Q: What surface does this binder cover on its target?

A: A mostly helical stretch of large ribosomal subunit protein uL29 from Ureaplasma parvum serovar 3, where hydrophobic side chains lie among charged ones.

Q: The target sequence is: MSSIAQDLRKKDSLELEKIVIELKAKLLELRFAAANGEAEKLHTAKEIRKTIARALTILNERELAEKLNNKEANK

The starting design, an 81-residue minibinder, is: SSEMVRRFVAELRAAAEAVERDWIERGRDTNSPAFQFDLDAALWPVVSKFMAEHPSLRSLTLILDAADEFSDELAARLASR

How do they meet?

A: Binder helices 2 and 3 cover the target from Lys18 to Phe32. All structures and binding outcomes here are computed, not measured.

Q: Binder Met51 grazes target Ala25, and binder Leu57 rests on target Lys18 and Ile21. Does M51E with L57P give the target a stronger partner?

A: No, a weaker one is predicted, with no reliable pose. Proline may disrupt helix 3, but the two mutations' effects cannot be separated.

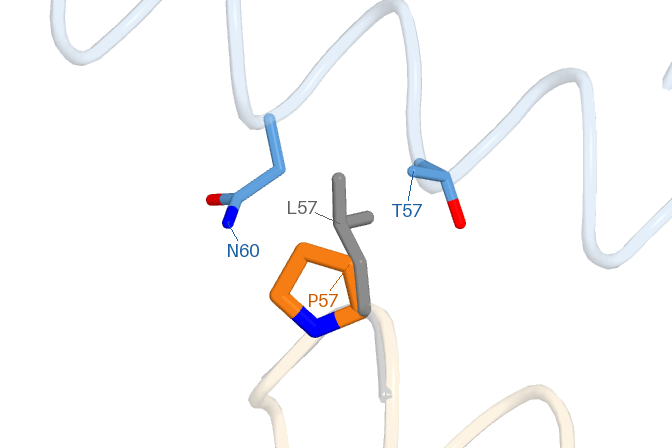
L57P near target Thr57 and Asn60, with the old binder laid onto the new pose (old side chain gray, new orange, target residues blue). The close-ups each come from a single predicted structure, whose polar contacts are dashed; the text follows the consensus of the predictions, so the two can differ.

Q: Binder Trp44 touches target Leu28, Glu29 and Phe32. Which way does affinity move with W44S plus L57A, which shortens the leucine on target Lys18 and Ile21?

A: Predicted affinity stays about level. Ser44 keeps only target Phe32, and Ala57 hardly reaches the target. New contacts, binder Phe37 with target Ala34 and binder Ser71 with target Arg31, may compensate.

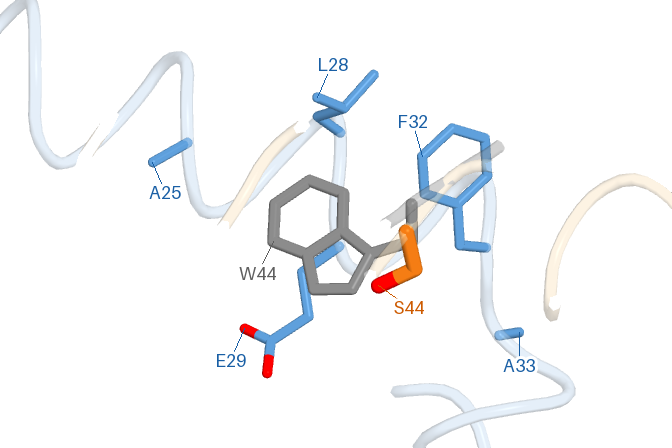
W44S with target Leu28, Glu29 and Phe32.

Q: Binder Ala52 has no steady contact, while binder Ser71 touches target Phe32. Does A52P with S71T hurt binding?

A: Yes, it hurts predicted binding, and no dependable pose emerges. Proline could distort helix 2, though neither mutation is isolated.

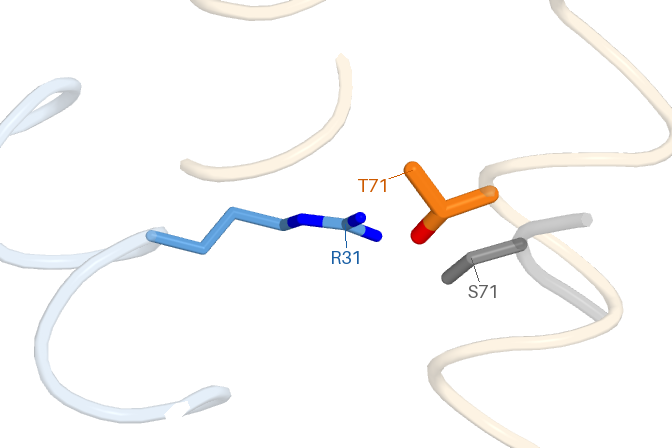
S71T near target Arg31, with the old binder laid onto the new pose.

Q: Binder Asp40 meets target Phe32, and binder Leu64 sits against target Lys24, Ala25 and Leu28. Should we expect improvement from D40L with L64W?

A: No, expect a decline. The binder cannot be placed with confidence.

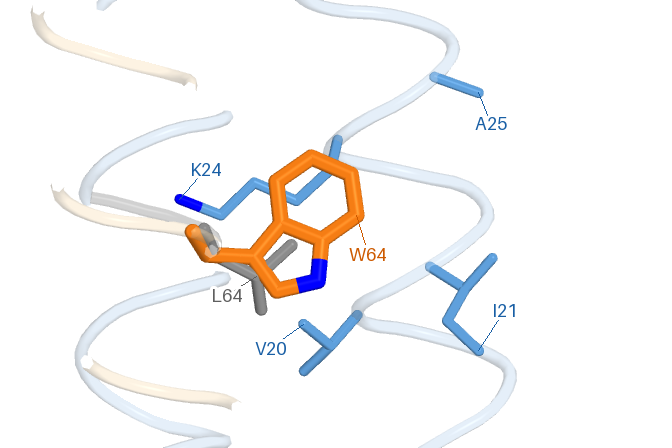
L64W near target Ile21, Lys24 and Ala25, with the old binder laid onto the new pose.

Q: Is L64W alone, replacing that same leucine, a help, a hindrance or neither?

A: A predicted hindrance, again without a reliable pose. Tryptophan is probably too bulky to lie so close to the target helix.

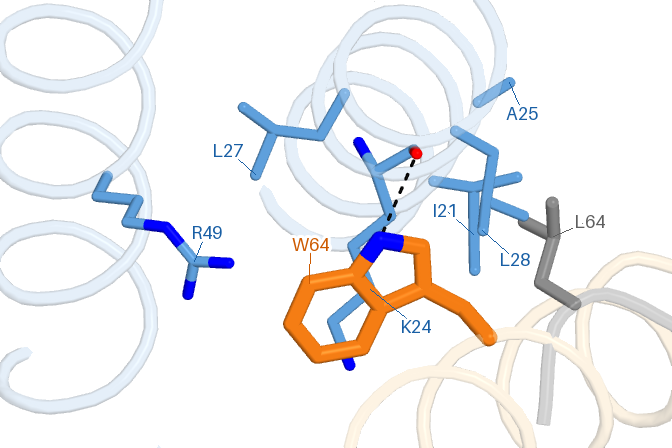
L64W with target Lys24, Ala25 and Leu28.

Q: Binder Asp40 and Ser71 both touch target Phe32. With D40N and S71L, is the complex more or less stable?

A: More stable, as modelled, and this becomes the working design. Asn40 hydrogen-bonds to the backbone of target Phe32, Leu71 lies against target Arg31 and Phe32, and binder Asp68 adds a backbone hydrogen bond to that arginine. Leucine plausibly covers more nonpolar surface than serine.

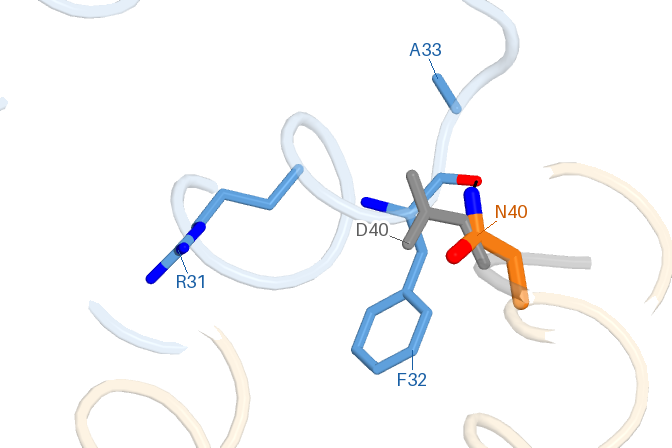
D40N with target Arg31, Phe32 and Ala33.

Q: Does L57E, replacing the leucine on target Lys18 and Ile21, make a stronger partner than the working design?

A: No, an equivalent one is predicted. Glu57 keeps target Ile21 but approaches the like-charged target Glu17, which suggests a tolerant position.

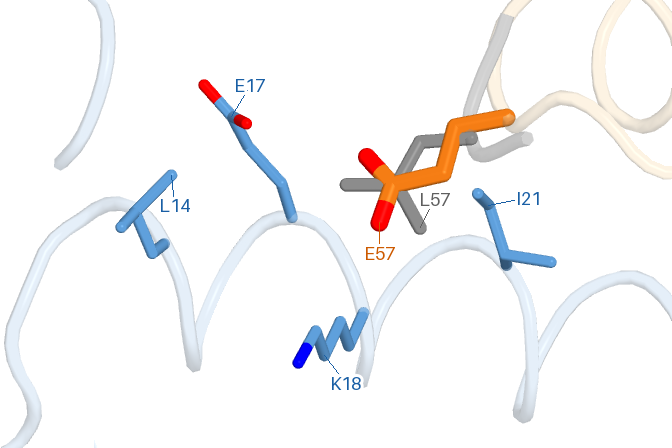
L57E with target Glu17, Lys18 and Ile21.

Q: Where does affinity go when L57M replaces that leucine instead?

A: Essentially nowhere, in the prediction. Met57 spans target Leu14, Glu17, Lys18 and Ile21, but binder Trp44 and Leu60 lose contacts, perhaps offsetting the longer reach.

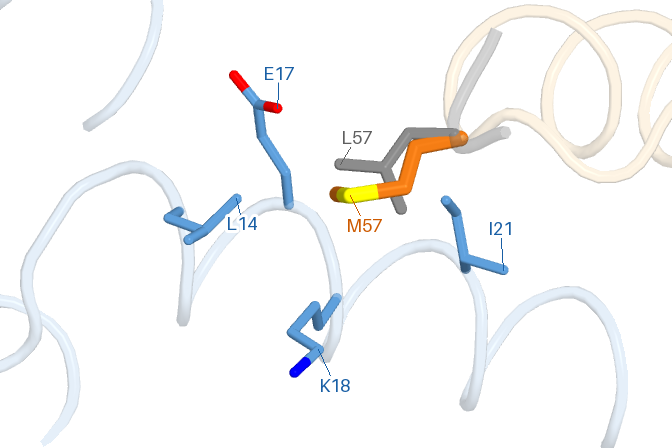
L57M with target Leu14, Glu17, Lys18 and Ile21.

Q: Binder Asn40 bonds to the backbone of target Phe32, and binder Thr61 brushes target Ile21. Does N40F with T61Q hurt?

A: Yes, modelled binding suffers. Phe40 touches target Phe32 and Ala35, while Gln61 meets target Ile21 and hydrogen-bonds to target Lys24. Position 40 loses its backbone bond and gains bulk, which may matter, but either mutation could be responsible.

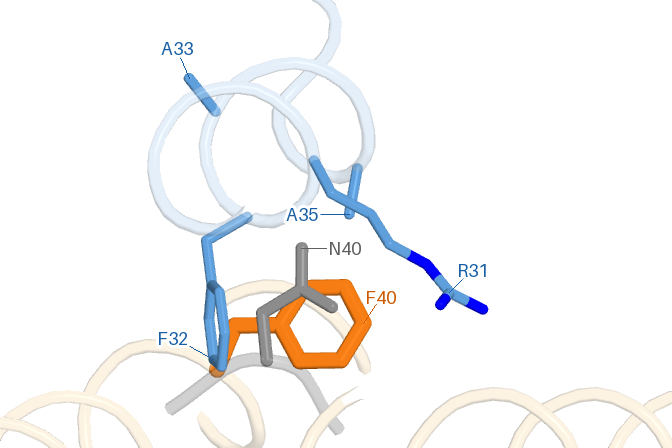
N40F with target Phe32 and Ala35.

Q: Should we expect improvement from N40D, returning that hydrogen-bonding asparagine to aspartate?

A: No, expect no meaningful change. Asp40 still touches target Phe32 without the bond, so S71L probably accounts for the earlier gain. The working design keeps Asn40.

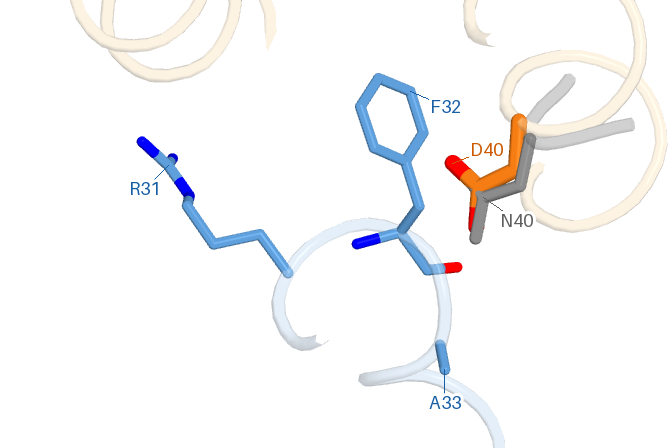
N40D with target Arg31, Phe32 and Ala33.

Q: Binder Asp68 makes a salt bridge and a backbone hydrogen bond with target Arg31. What is the verdict on D68R?

A: A predicted help, and it joins the working design. Arg68 only skims target Arg31, which now has a backbone hydrogen bond from binder Leu71. The target's arginine may settle more favorably, but the contacts do not really explain why giving up a salt bridge helps.

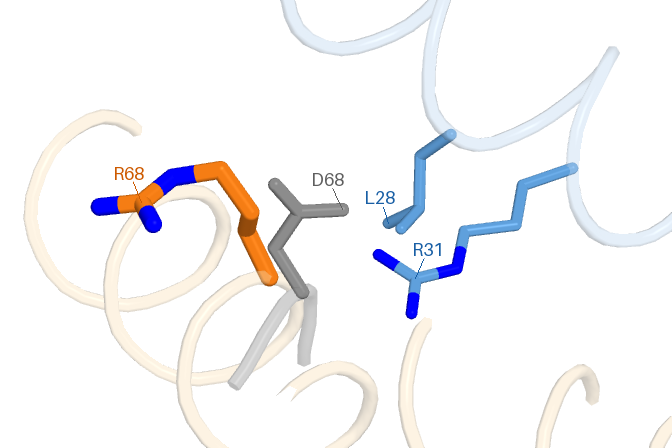
D68R with target Leu28 and Arg31.

Q: Binder Leu57 still rests on target Lys18 and Ile21. Does L57Q leave the complex more or less stable?

A: Probably less stable, though the prediction is uncertain. Gln57 keeps both contacts, while binder Trp44 loses target Leu28. Polarity alone is a poor explanation, since glutamate is tolerated here.

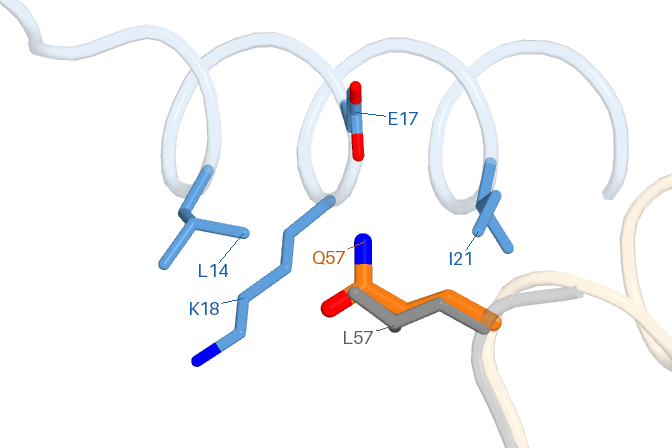
L57Q with target Lys18 and Ile21.

Q: Binder Phe37 touches target Ala34, and binder Leu60 touches target Ile21. Do F37R and L60R make a stronger partner?

A: No, a comparable one is expected. Each arginine keeps the old contact, perhaps through the nonpolar stem of its side chain.

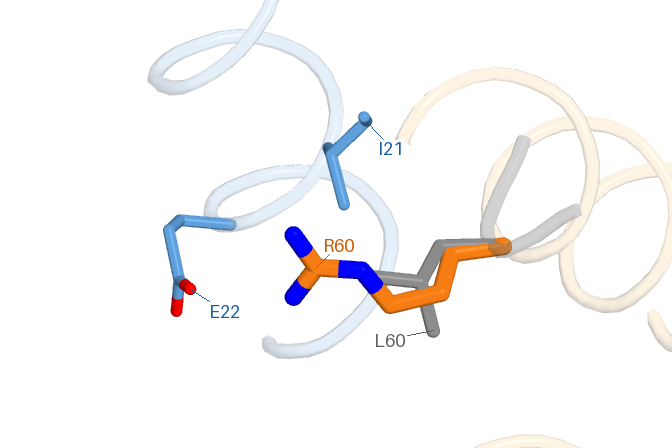
L60R with target Ile21 and Glu22.

Q: Binder Asp65 forms a salt bridge with target Lys24. Which way does affinity move with D65Y plus L57M, at the leucine on target Lys18 and Ile21?

A: Downward, as computed. Met57 touches target Glu17 and Ile21, Tyr65 has no steady partner, and binder Leu71 loses its backbone bond. Since L57M alone is neutral in an earlier variant, the missing salt bridge is the likelier cause.

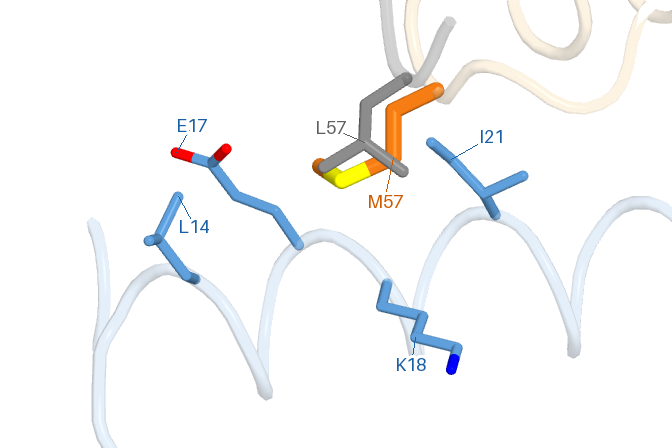
L57M with target Glu17, Lys18 and Ile21.

Q: Binder Trp44 now lies against target Leu28 and Phe32. Does W44S alone hurt binding?

A: No, it is predicted to help, and it is carried forward. Ser44 touches only target Phe32. No new contact explains the gain, though a smaller side chain may ease crowding around that ring.

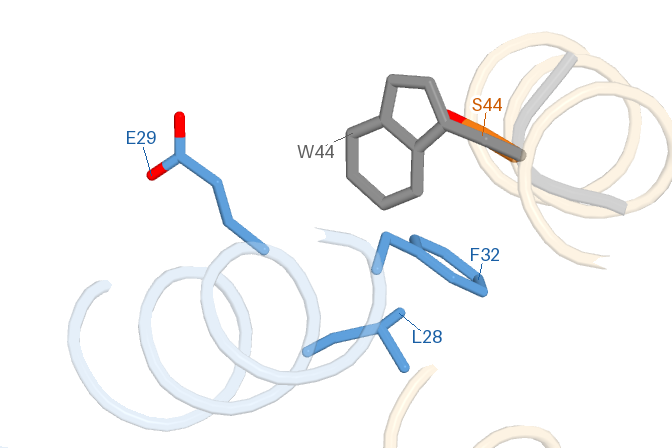
W44S with target Leu28, Glu29 and Phe32.

Q: Should we expect improvement from N40F alone, replacing the asparagine bonded to target Phe32?

A: No, expect weaker binding. Phe40 contacts target Arg31 and Phe32, the hydrogen bond disappears, and binder Val47 loses target Leu28. Aspartate lacks that bond without penalty, so the large nonpolar ring is the likelier problem.

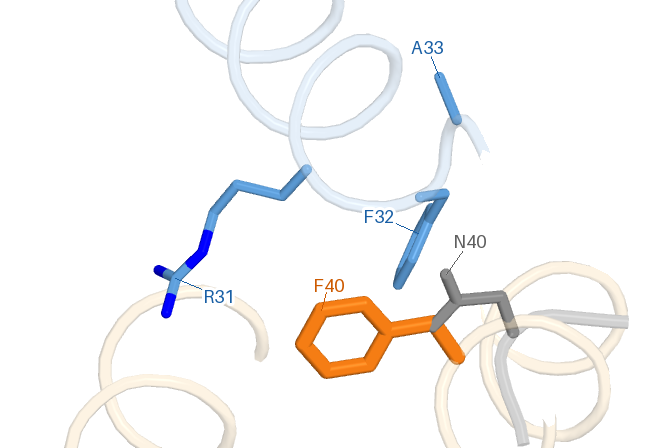
N40F with target Arg31, Phe32 and Ala33.

Q: Binder Asn40 and Ser44 both meet target Phe32. Is N40W with S44I a help, a hindrance or neither?

A: A hindrance, by prediction. Both new residues touch target Phe32, but the backbone bond goes and binder Val47 loses target Leu28 and Phe32. Together, the larger side chains may hold helix 2 away.

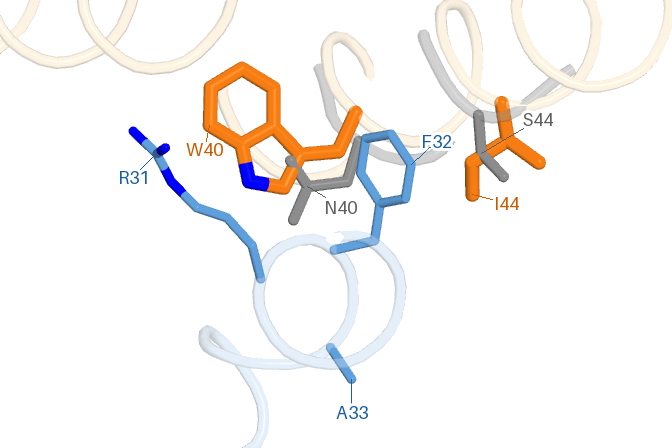
N40W and S44I with target Arg31, Phe32 and Ala33.

Q: Binder Asp72 forms a salt bridge with target Arg31. Is the complex more or less stable with D72Q?

A: Less stable, as modelled. Neutral Gln72 scarcely reaches the arginine, suggesting that the negative charge matters here.

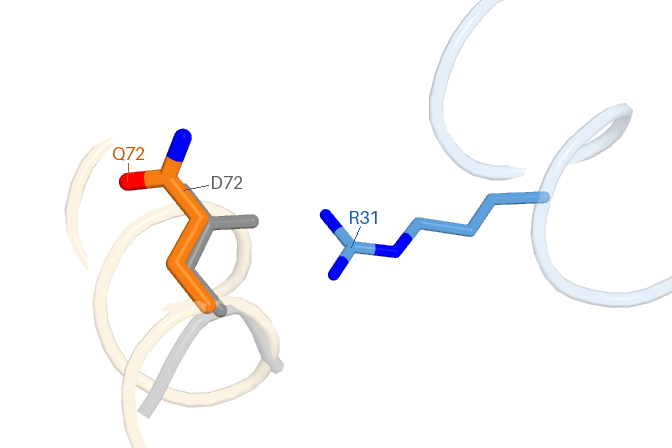
D72Q with target Arg31.

Q: Binder Leu71 lies against target Arg31 and Phe32, with a backbone bond to the former. Does L71W give the target a stronger partner?

A: No, a far weaker one is predicted. Trp71 touches target Leu28 and Arg31 but loses the bond and target Phe32. That phenylalanine also loses its hydrogen bond with binder Asn40 and its contacts with binder Leu43 and Val47. The large ring seems to disrupt the whole cluster.

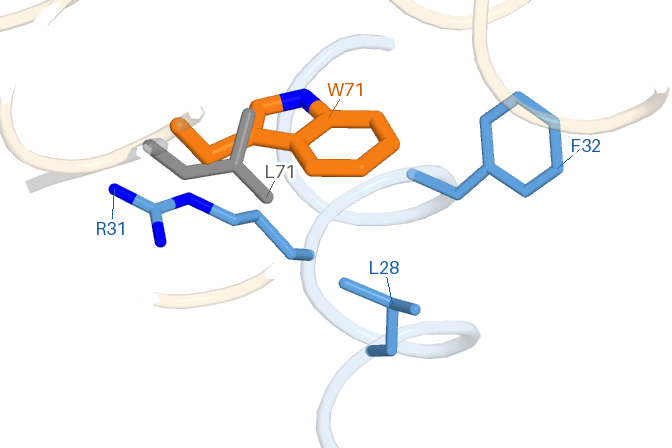
L71W with target Leu28, Arg31 and Phe32.

Q: Which variant ranks best overall?

A: The one carrying D40N, W44S, D68R and S71L. It has a confidently modelled interface and is predicted to bind far better than the start.

Its sequence is: SSEMVRRFVAELRAAAEAVERDWIERGRDTNSPAFQFDLNAALSPVVSKFMAEHPSLRSLTLILDAAREFLDELAARLASR

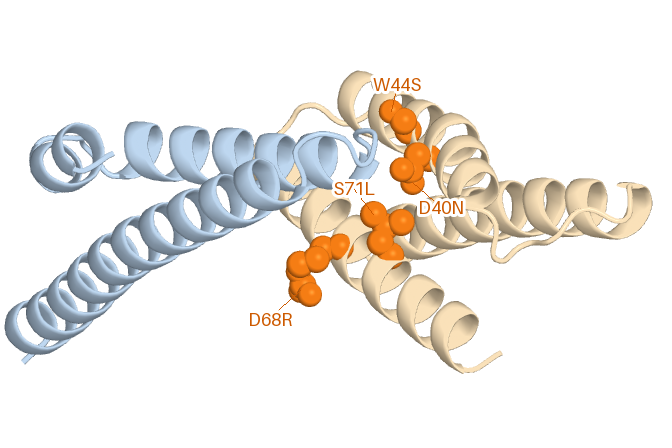
The final complex, target pale blue and binder pale orange, with side chains that differ from the start as orange spheres.

Q: What does this target want from a binder?

A: The predictions favor enclosing target Phe32 without crowding it, using binder Leu71, a small Ser44 and asparagine or aspartate at 40, alongside Leu43 and Val47. Binder Val47 and Ala67 cover target Leu28, while binder Leu64 fits against target Ile21, Lys24 and Ala25.

They also favor aspartate at binder position 72 for target Arg31, and probably at 65 for target Lys24, yet prefer arginine to aspartate at 68. Binder position 57 accepts several side chains without gain, and 37 and 60 together tolerate arginine. Avoid large aromatic rings at binder positions 40, 64 and 71, and probably prolines in the binding helices.